# Side-chain changes in a minibinder for a DUF4326 protein

The target is a DUF4326 domain-containing protein from Caudoviricetes.

Target sequence: MCTVVNKYKVDMNDADIVYIGRGSEWGNPFSHKDGTKAIVQVKTVAEAIQEYRKWLWFQIKSGIVTIDMLKALDGKRLACYCAPNPCHGNIIKQAVRWAKEQK

Starting minibinder: GLEEMKREKRRLARMVAEIRDPEDRELFSWMIEIAQMIIERIEELQRREPRSERDAREIRRAIRRGKRFLRWMLRKIRELLERLLRRQRQQ

Co-folded model of the target and the binder:
Amino acid sequence: MCTVVNKYKVDMNDADIVYIGRGSEWGNPFSHKDGTKAIVQVKTVAEAIQEYRKWLWFQIKSGIVTIDMLKALDGKRLACYCAPNPCHGNIIKQAVRWAKEQK
Amino acid sequence: GLEEMKREKRRLARMVAEIRDPEDRELFSWMIEIAQMIIERIEELQRREPRSERDAREIRRAIRRGKRFLRWMLRKIRELLERLLRRQRQQ
Repeated sequence: MCTVVNKYKVDMNDADIVYIGRGSEWGNPFSHKDGTKAIVQVKTVAEAIQEYRKWLWFQIKSGIVTIDMLKALDGKRLACYCAPNPCHGNIIKQAVRWAKEQK
Repeated sequence: GLEEMKREKRRLARMVAEIRDPEDRELFSWMIEIAQMIIERIEELQRREPRSERDAREIRRAIRRGKRFLRWMLRKIRELLERLLRRQRQQ
């Protein structure tokens, strides 16, 4: 199982930490915040998460994100700035669970 | 540059119309729509009047980020779309 953690509450040098924020391969290009840093500006955090779900599914269907890449996140702490508030990390957790059920 | 990427997006959009499977066509149409949104944001940033030198630097960085992401995205769409249409022709 993987968990979402707040980047400020963990030691980012720990080996089981995976950064999932902006600039990482897991980053959400959709953001309701900061008009100069978002790749795609949306109105709400809920909208940003909804679009990320479609975005992640596209990457999975196309092979950009593989089942093995998702399984490699199992047991990791997924670090972002948003926890405990809802964020795209919850979508990644769901995808990891899905990937573990695939053969 | 941006004008080249806008031409590529339009070319890819025309290829999306050739997709037979409705679910695939909808997905790639959504991807083209996202690319268009990124183009429009880059153009808005290019028009923005900086309030300070720091703001000007941040605007330039945002434009670079957007262009890098757009270039990567268009390349991925093209690769996947060409593969999909090749398979479609073999059916």

All structures and binding effects described here were predicted by computation, and none was measured in an experiment.

## 1. R41E

R41, on the binder's second helix, hydrogen-bonded to the backbone of target G35. Reversing its charge with glutamate left predicted affinity about the same, and the starting design remained the running best.

E41 only grazed target G35, I39 and Q41. Since the hydrogen bond disappeared at no evident cost, it probably contributed little.

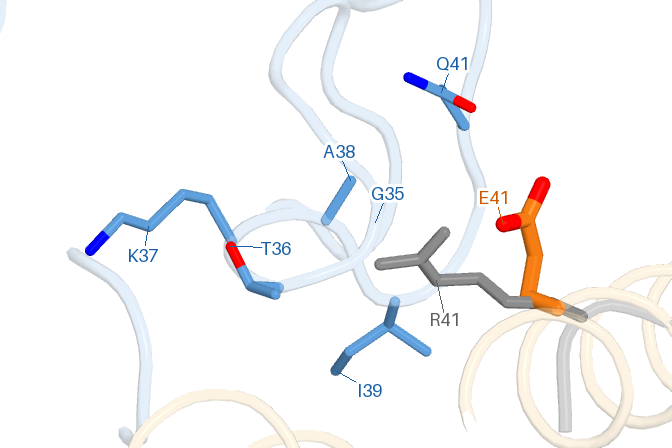
R41E beside target G35, I39 and Q41, with the old side chain in gray, the new one in orange and target residues in blue. Each close-up shows one of several predicted models, with close polar atoms joined by dashes; the text counts only contacts that most of the models share.

## 2. M31A

Binder M31, also on helix 2, lay against target W55 and F58. Cutting it back to alanine brought a predicted gain, and this mutant became the running best.

A31 touched only F58. The contacts alone do not explain the gain, though a methyl group may fit more easily than a long, flexible methionine beside these bulky rings.

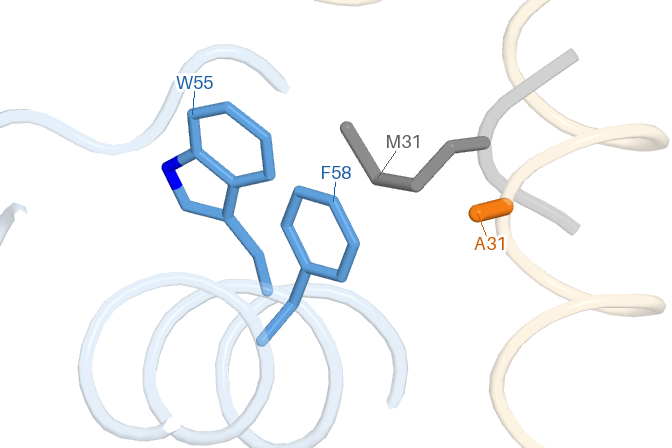
M31A next to target W55 and F58.

## 3. D24G, F28R and F69Y

On helix 2, binder D24 formed a salt bridge with target K61, and F28 brushed target F58. On helix 3, F69 rested on target P29, I39 and W55. Together, the three mutations were predicted to impair binding, and they were dropped.

G24 lost the salt bridge, R28 leaned on F58, and Y69 kept P29 and I39 while hydrogen-bonding to W55. Binder R65 also came near the similarly charged target R22. Poorer electrostatics, a helix loosened by glycine or a hydroxyl in a greasy patch could each be responsible.

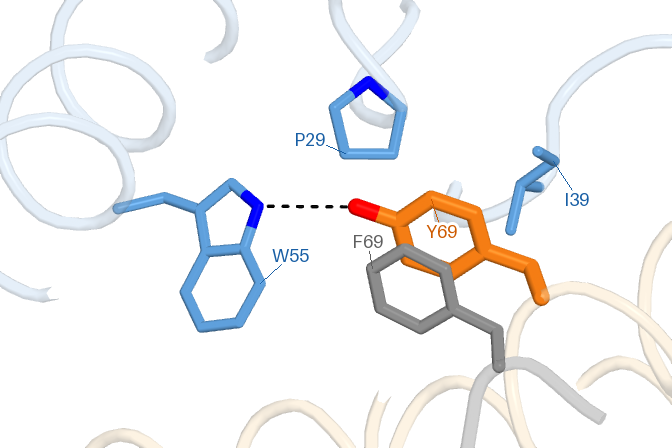
F69Y with target P29, I39 and W55.

## 4. I34F

Binder I34, on helix 2, touched target F30. With phenylalanine in its place, predicted affinity rose sharply, and I34F joined M31A in the running best.

The ring reached target P29, V40 and W55 as well as F30. Binder W30 also gained contact with target F30, while binder I38 lost target V40. The larger, flat side chain probably filled a hydrophobic hollow that isoleucine had left partly empty.

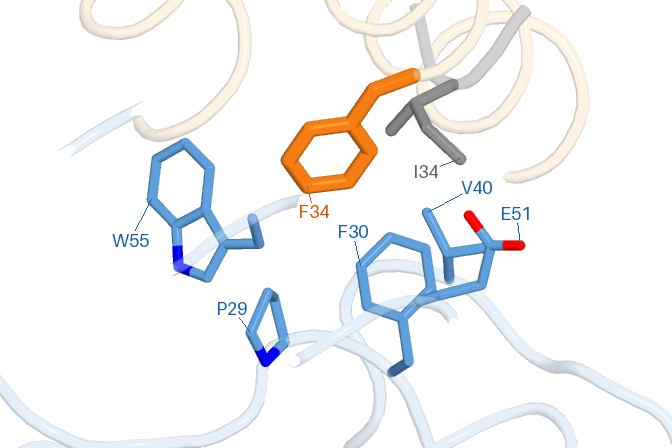
I34F among target P29, F30, V40 and W55.

## 5. A62F

On helix 3, the binder's small A62 sat against target T36. Phenylalanine here produced a predicted loss and was not kept.

F62 touched both T36 and K37 of the target, so added contact was no guarantee of improvement. This polar stretch of loop may offer a large hydrophobic ring little reward, or too little room.

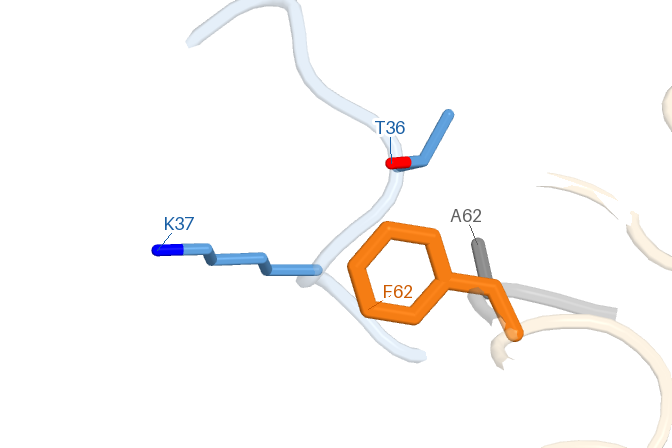
A62F beside target T36 and K37.

## 6. L80F

Further along helix 3, binder L80 contacted target F58 and S62. The predicted effect of phenylalanine was neutral, so the running best kept its leucine.

F80 held on to S62 but lost F58, while binder W72 picked up target I64. These shifts may have offset each other.

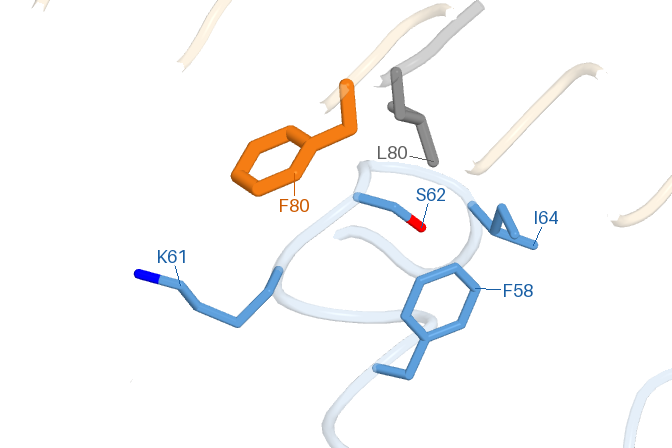
L80F near target F58, S62 and I64.

## 7. F34L

The binder's F34 was nestled among target P29, F30, V40 and W55. Replacing it with leucine was expected to hurt binding badly, and phenylalanine stayed.

L34 reached only F30 and W55, and binder W30 lost its contact with target F30. Leucine and the earlier isoleucine are both hydrophobic, which suggests that this site also needs the size and shape of a ring.

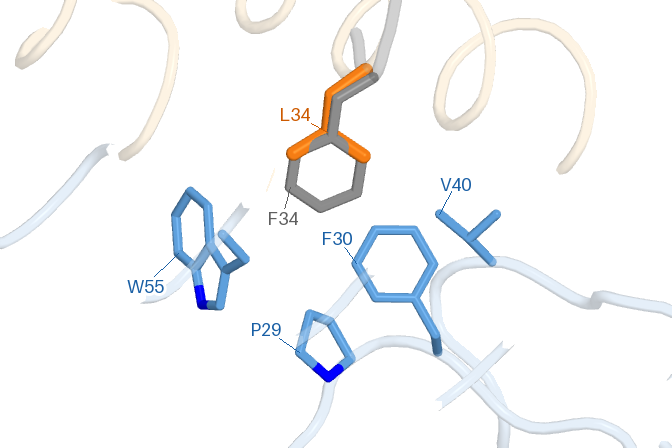
F34L among target P29, F30, V40 and W55.

## 8. R41N

In the running best, binder R41 hydrogen-bonded to target Q41 and the backbone of G35. Asparagine made no appreciable difference to predicted binding and was not adopted.

The shorter amide bonded to the backbone of target I39 and Q41. With arginine, glutamate and asparagine all faring alike, hydrogen bonds here may be worth little more than those the loop could make with water.

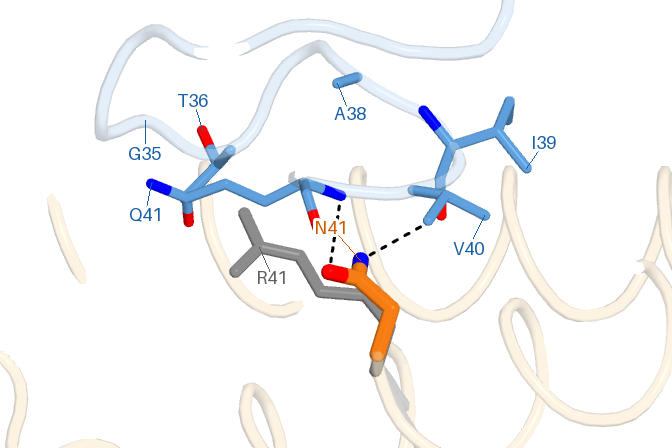
R41N alongside target G35, I39 and Q41.

## 9. L80H

Binder L80, lying against target F58 and S62, was next changed to histidine. Predicted affinity held steady, and so did the running best.

H80 touched S62 and hydrogen-bonded to its backbone. As with phenylalanine, the F58 contact vanished and binder W72 met target I64. The position seemed to accept polar and nonpolar side chains alike.

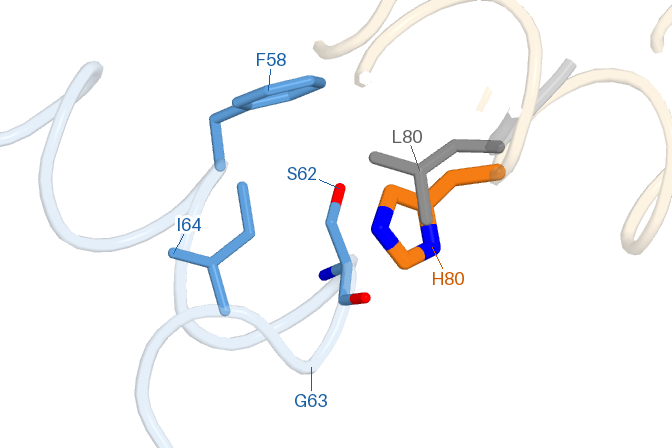
L80H near target F58, S62 and I64.

## 10. W30F

Binder W30, on helix 2, spread across target F30, K54, W55 and F58 and hydrogen-bonded to E51. The phenylalanine mutant was predicted to bind about equally well, and tryptophan was retained.

The smaller ring kept only K54 and W55, and it had no NH to offer E51. The contact map would suggest a cost, so perhaps the packing that survived was the part that mattered most.

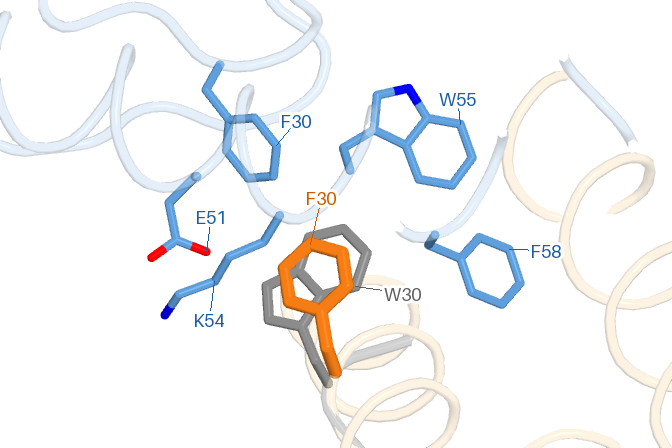
Binder mutation W30F with target F30, E51, K54, W55 and F58.

## 11. L27I

On helix 2, binder L27 met target W57, F58 and K61. Its isomer isoleucine gave neither a predicted gain nor a loss, leaving the running best unchanged.

I27 touched the same residues. Moving the branch in the side chain apparently mattered little to this patch of the target helix.

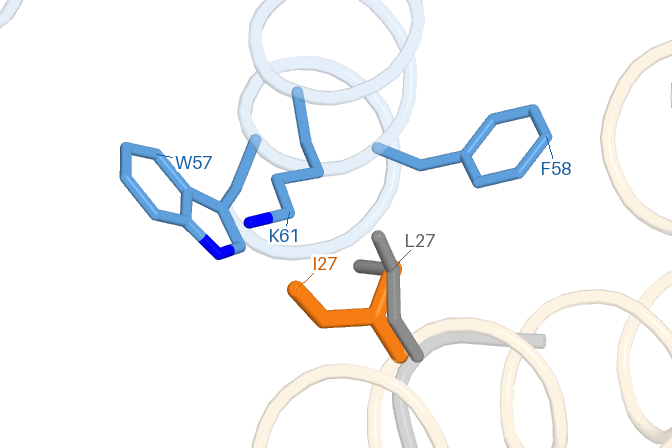
L27I against target W57, F58 and K61.

## 12. F69I

Binder F69 spanned target P29, I39 and W55 from helix 3. When it became isoleucine, predicted affinity fell steeply, and the mutation was discarded.

I69 kept only I39. Binder W30 also parted from target F30, and binder R41 lost its hydrogen bond to target Q41. The ring probably bridged the target's loop residues and its helical W55, a distance too great for a short, branched side chain.

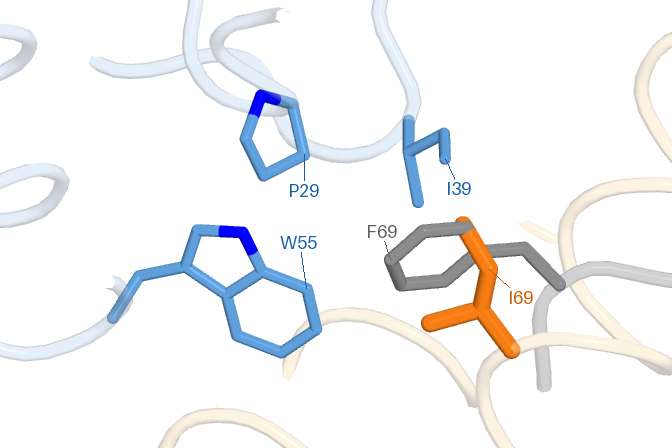
F69I with target P29, I39 and W55.

## 13. L27A, M37Y and I59V

On the binder's helix 2, L27 contacted target W57, F58 and K61, and M37 rested on target V40. I59, on helix 3, skimmed target T36. The triple mutant suffered a large predicted loss and was set aside.

It could not be placed reliably on the target, so there were no new contacts to interpret. Lost packing at 27 or crowding by tyrosine at 37 is plausible, but no single mutation can be blamed.

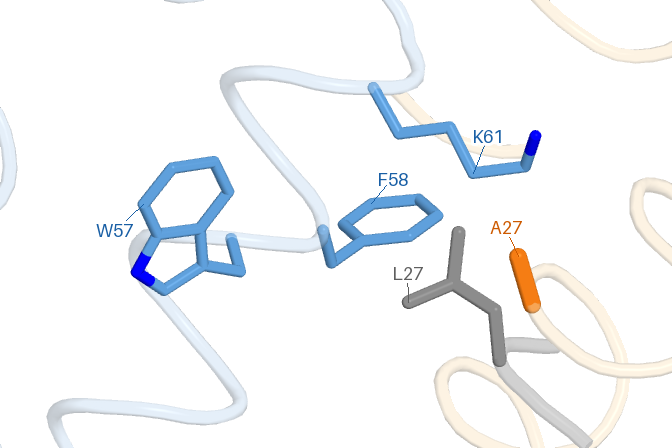
L27A with target W57, F58 and K61.

## 14. E23D, M37V and R65V

Binder E23, on helix 2, made glancing contact with target K61, and M37 touched target V40. From helix 3, R65 hydrogen-bonded to the backbone of target T36. The predicted effect of changing all three was strongly negative, and none was carried forward.

V37 still reached V40, but D23 and V65 had no lasting contact with the target. Losing the backbone bond may have mattered, as may adding two valines, which suit helices poorly. This mutant and the previous one both replaced M37, though neither isolated its effect.

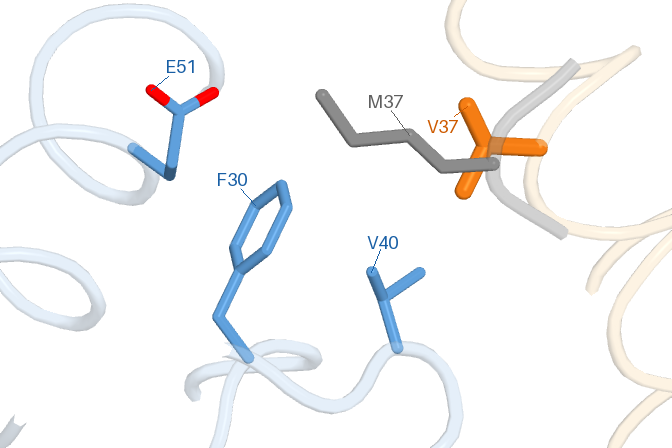
M37V near target F30, V40 and E51.

## 15. M73Y

Binder M73, on helix 3, lay against target W55 and F58. Tyrosine left predicted binding essentially where it was, so methionine remained.

Y73 touched only W55. Elsewhere, binder R48 formed a salt bridge with target D34, while binder W30 lost target F30. The gains and losses may have roughly balanced.

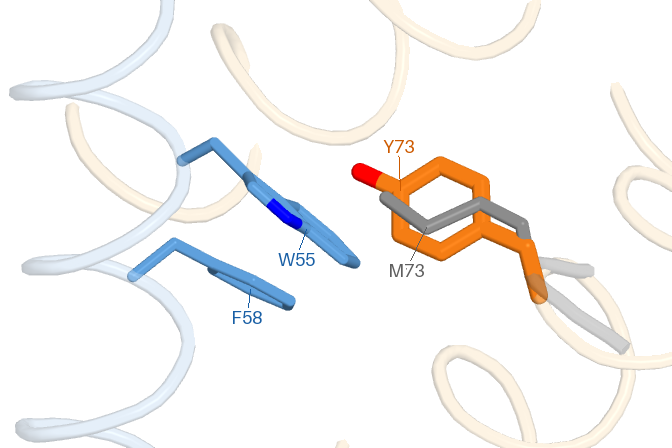
M73Y beside target W55 and F58.

## 16. L27V, F28Y and L80A

These three binder residues all touched target F58, with L27 and F28 approaching from helix 2 and L80 from helix 3. L27 also met target W57 and K61, and L80 met target S62. The combination was predicted to improve binding and became the running best.

V27 kept F58 and K61, Y28 stayed on F58, and A80 kept S62. New contacts appeared along helix 3: binder W72 with target I64, binder I77 with target F58, and a hydrogen bond from binder R83 to the backbone of target S62. Smaller side chains may have let the helix settle closer, but the credit belongs to the set as a whole.

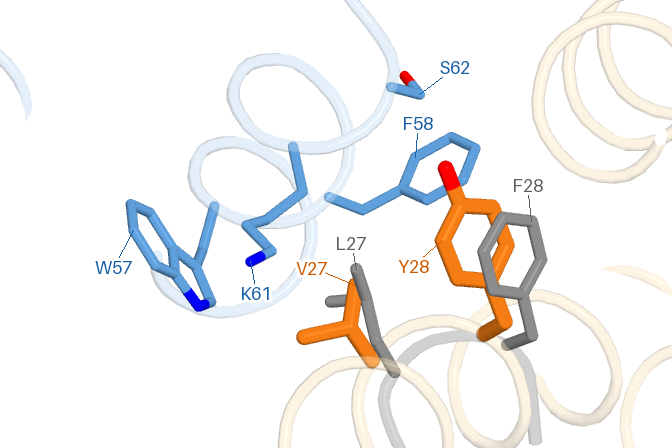
L27V and F28Y near target W57, F58, K61 and S62.

## 17. W30F

In the new running best, binder W30 still covered target F30, K54, W55 and F58 and hydrogen-bonded to E51. Phenylalanine was again expected neither to help nor to hurt, and it was not taken up.

This time the ring touched target F30 as well as K54 and W55, and binder R65 gained contact with target K37. The E51 hydrogen bond thus appeared dispensable in both backgrounds.

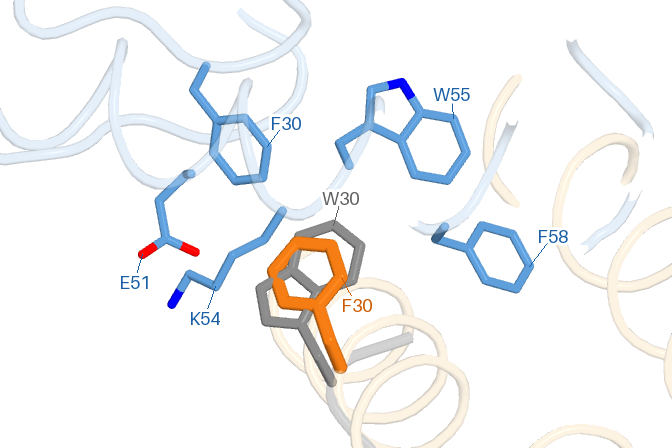
Binder mutation W30F amid target F30, E51, K54, W55 and F58.

## 18. F34D

Aspartate replaced binder F34, whose ring contacted target P29, F30, V40 and W55. Predicted affinity fell a long way, and the running best kept phenylalanine.

D34 touched only target F30 and sat near the negatively charged E51. Binder W30 lost target F30, W55 and its bond to E51, although binder I38 regained target V40. The likely costs were an underfilled hollow, a charge in hydrophobic surroundings and repulsion between carboxylates.

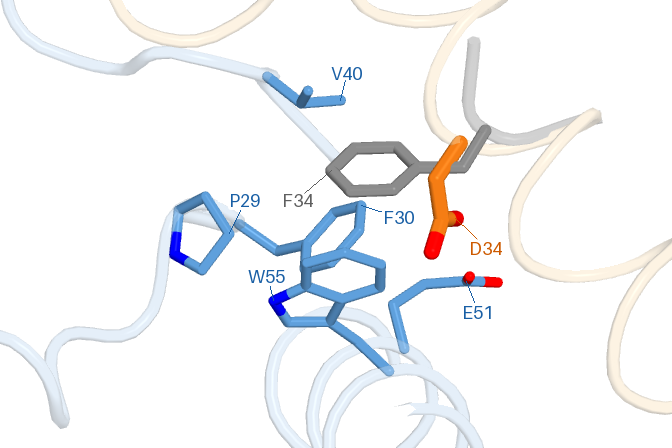
F34D among target P29, F30, V40, E51 and W55.

## 19. K76R

Binder K76, on helix 3, leaned on target I64. Arginine caused no real change in predicted affinity, and lysine stayed.

R76 made the same contact. Both residues carry a positive charge on a hydrocarbon stalk, and either stalk can presumably lie against isoleucine.

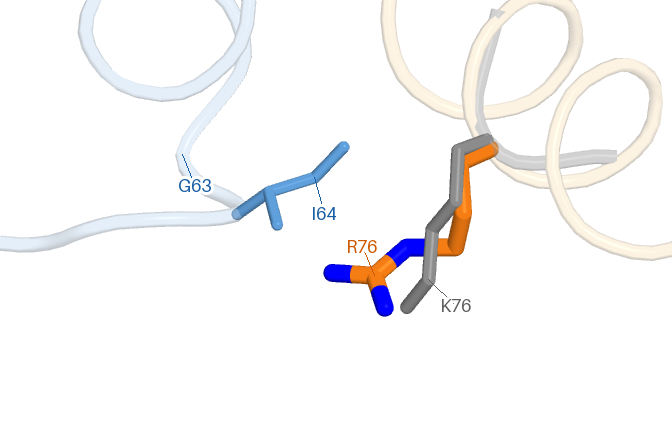
K76R beside target G63 and I64.

## The final design

The best design overall was mutant 16, carrying L27V, F28Y, M31A, I34F and L80A. Its predicted binding was far better than that of the starting design, and its interface was modelled with confidence.

Final sequence: GLEEMKREKRRLARMVAEIRDPEDREVYSWAIEFAQMIIERIEELQRREPRSERDAREIRRAIRRGKRFLRWMLRKIREALERLLRRQRQQ

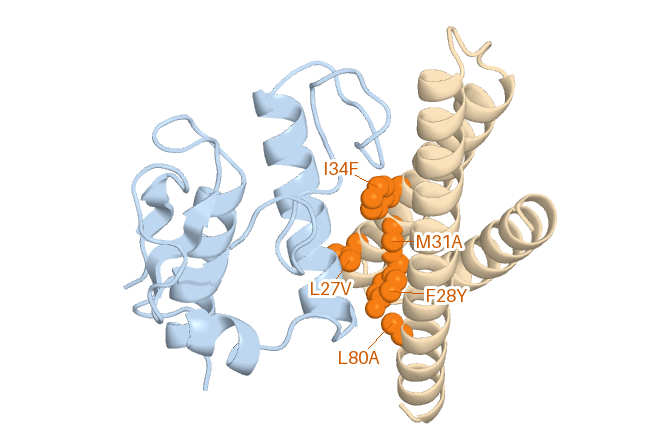
The whole final complex, with the target in pale blue, the binder in pale orange and side chains that differ from the start as orange spheres.

## What this target wants from a binder

Above all, the predictions favor phenylalanine at binder positions 34 and 69, covering the hydrophobic surface formed by target P29, F30, I39, V40 and W55. The aliphatic residues tried at these positions were far poorer, as was aspartate at 34, close to target E51.

Around target F58, the predictions favor compact side chains: alanine at binder position 31, and valine at 27 with alanine at 80, a pair tested only together with tyrosine at 28. Binder position 30 accepted either tryptophan or phenylalanine, and positions 41, 73, 76 and 80 tolerated each single substitution tried.

The predictions argue against a bulky ring at binder position 62, facing target T36 and K37. They also suggest keeping binder D24 for its salt bridge to target K61, M37 against target V40, and R65 for its bond to the target T36 backbone. That advice is less certain, because those residues were only ever changed alongside others.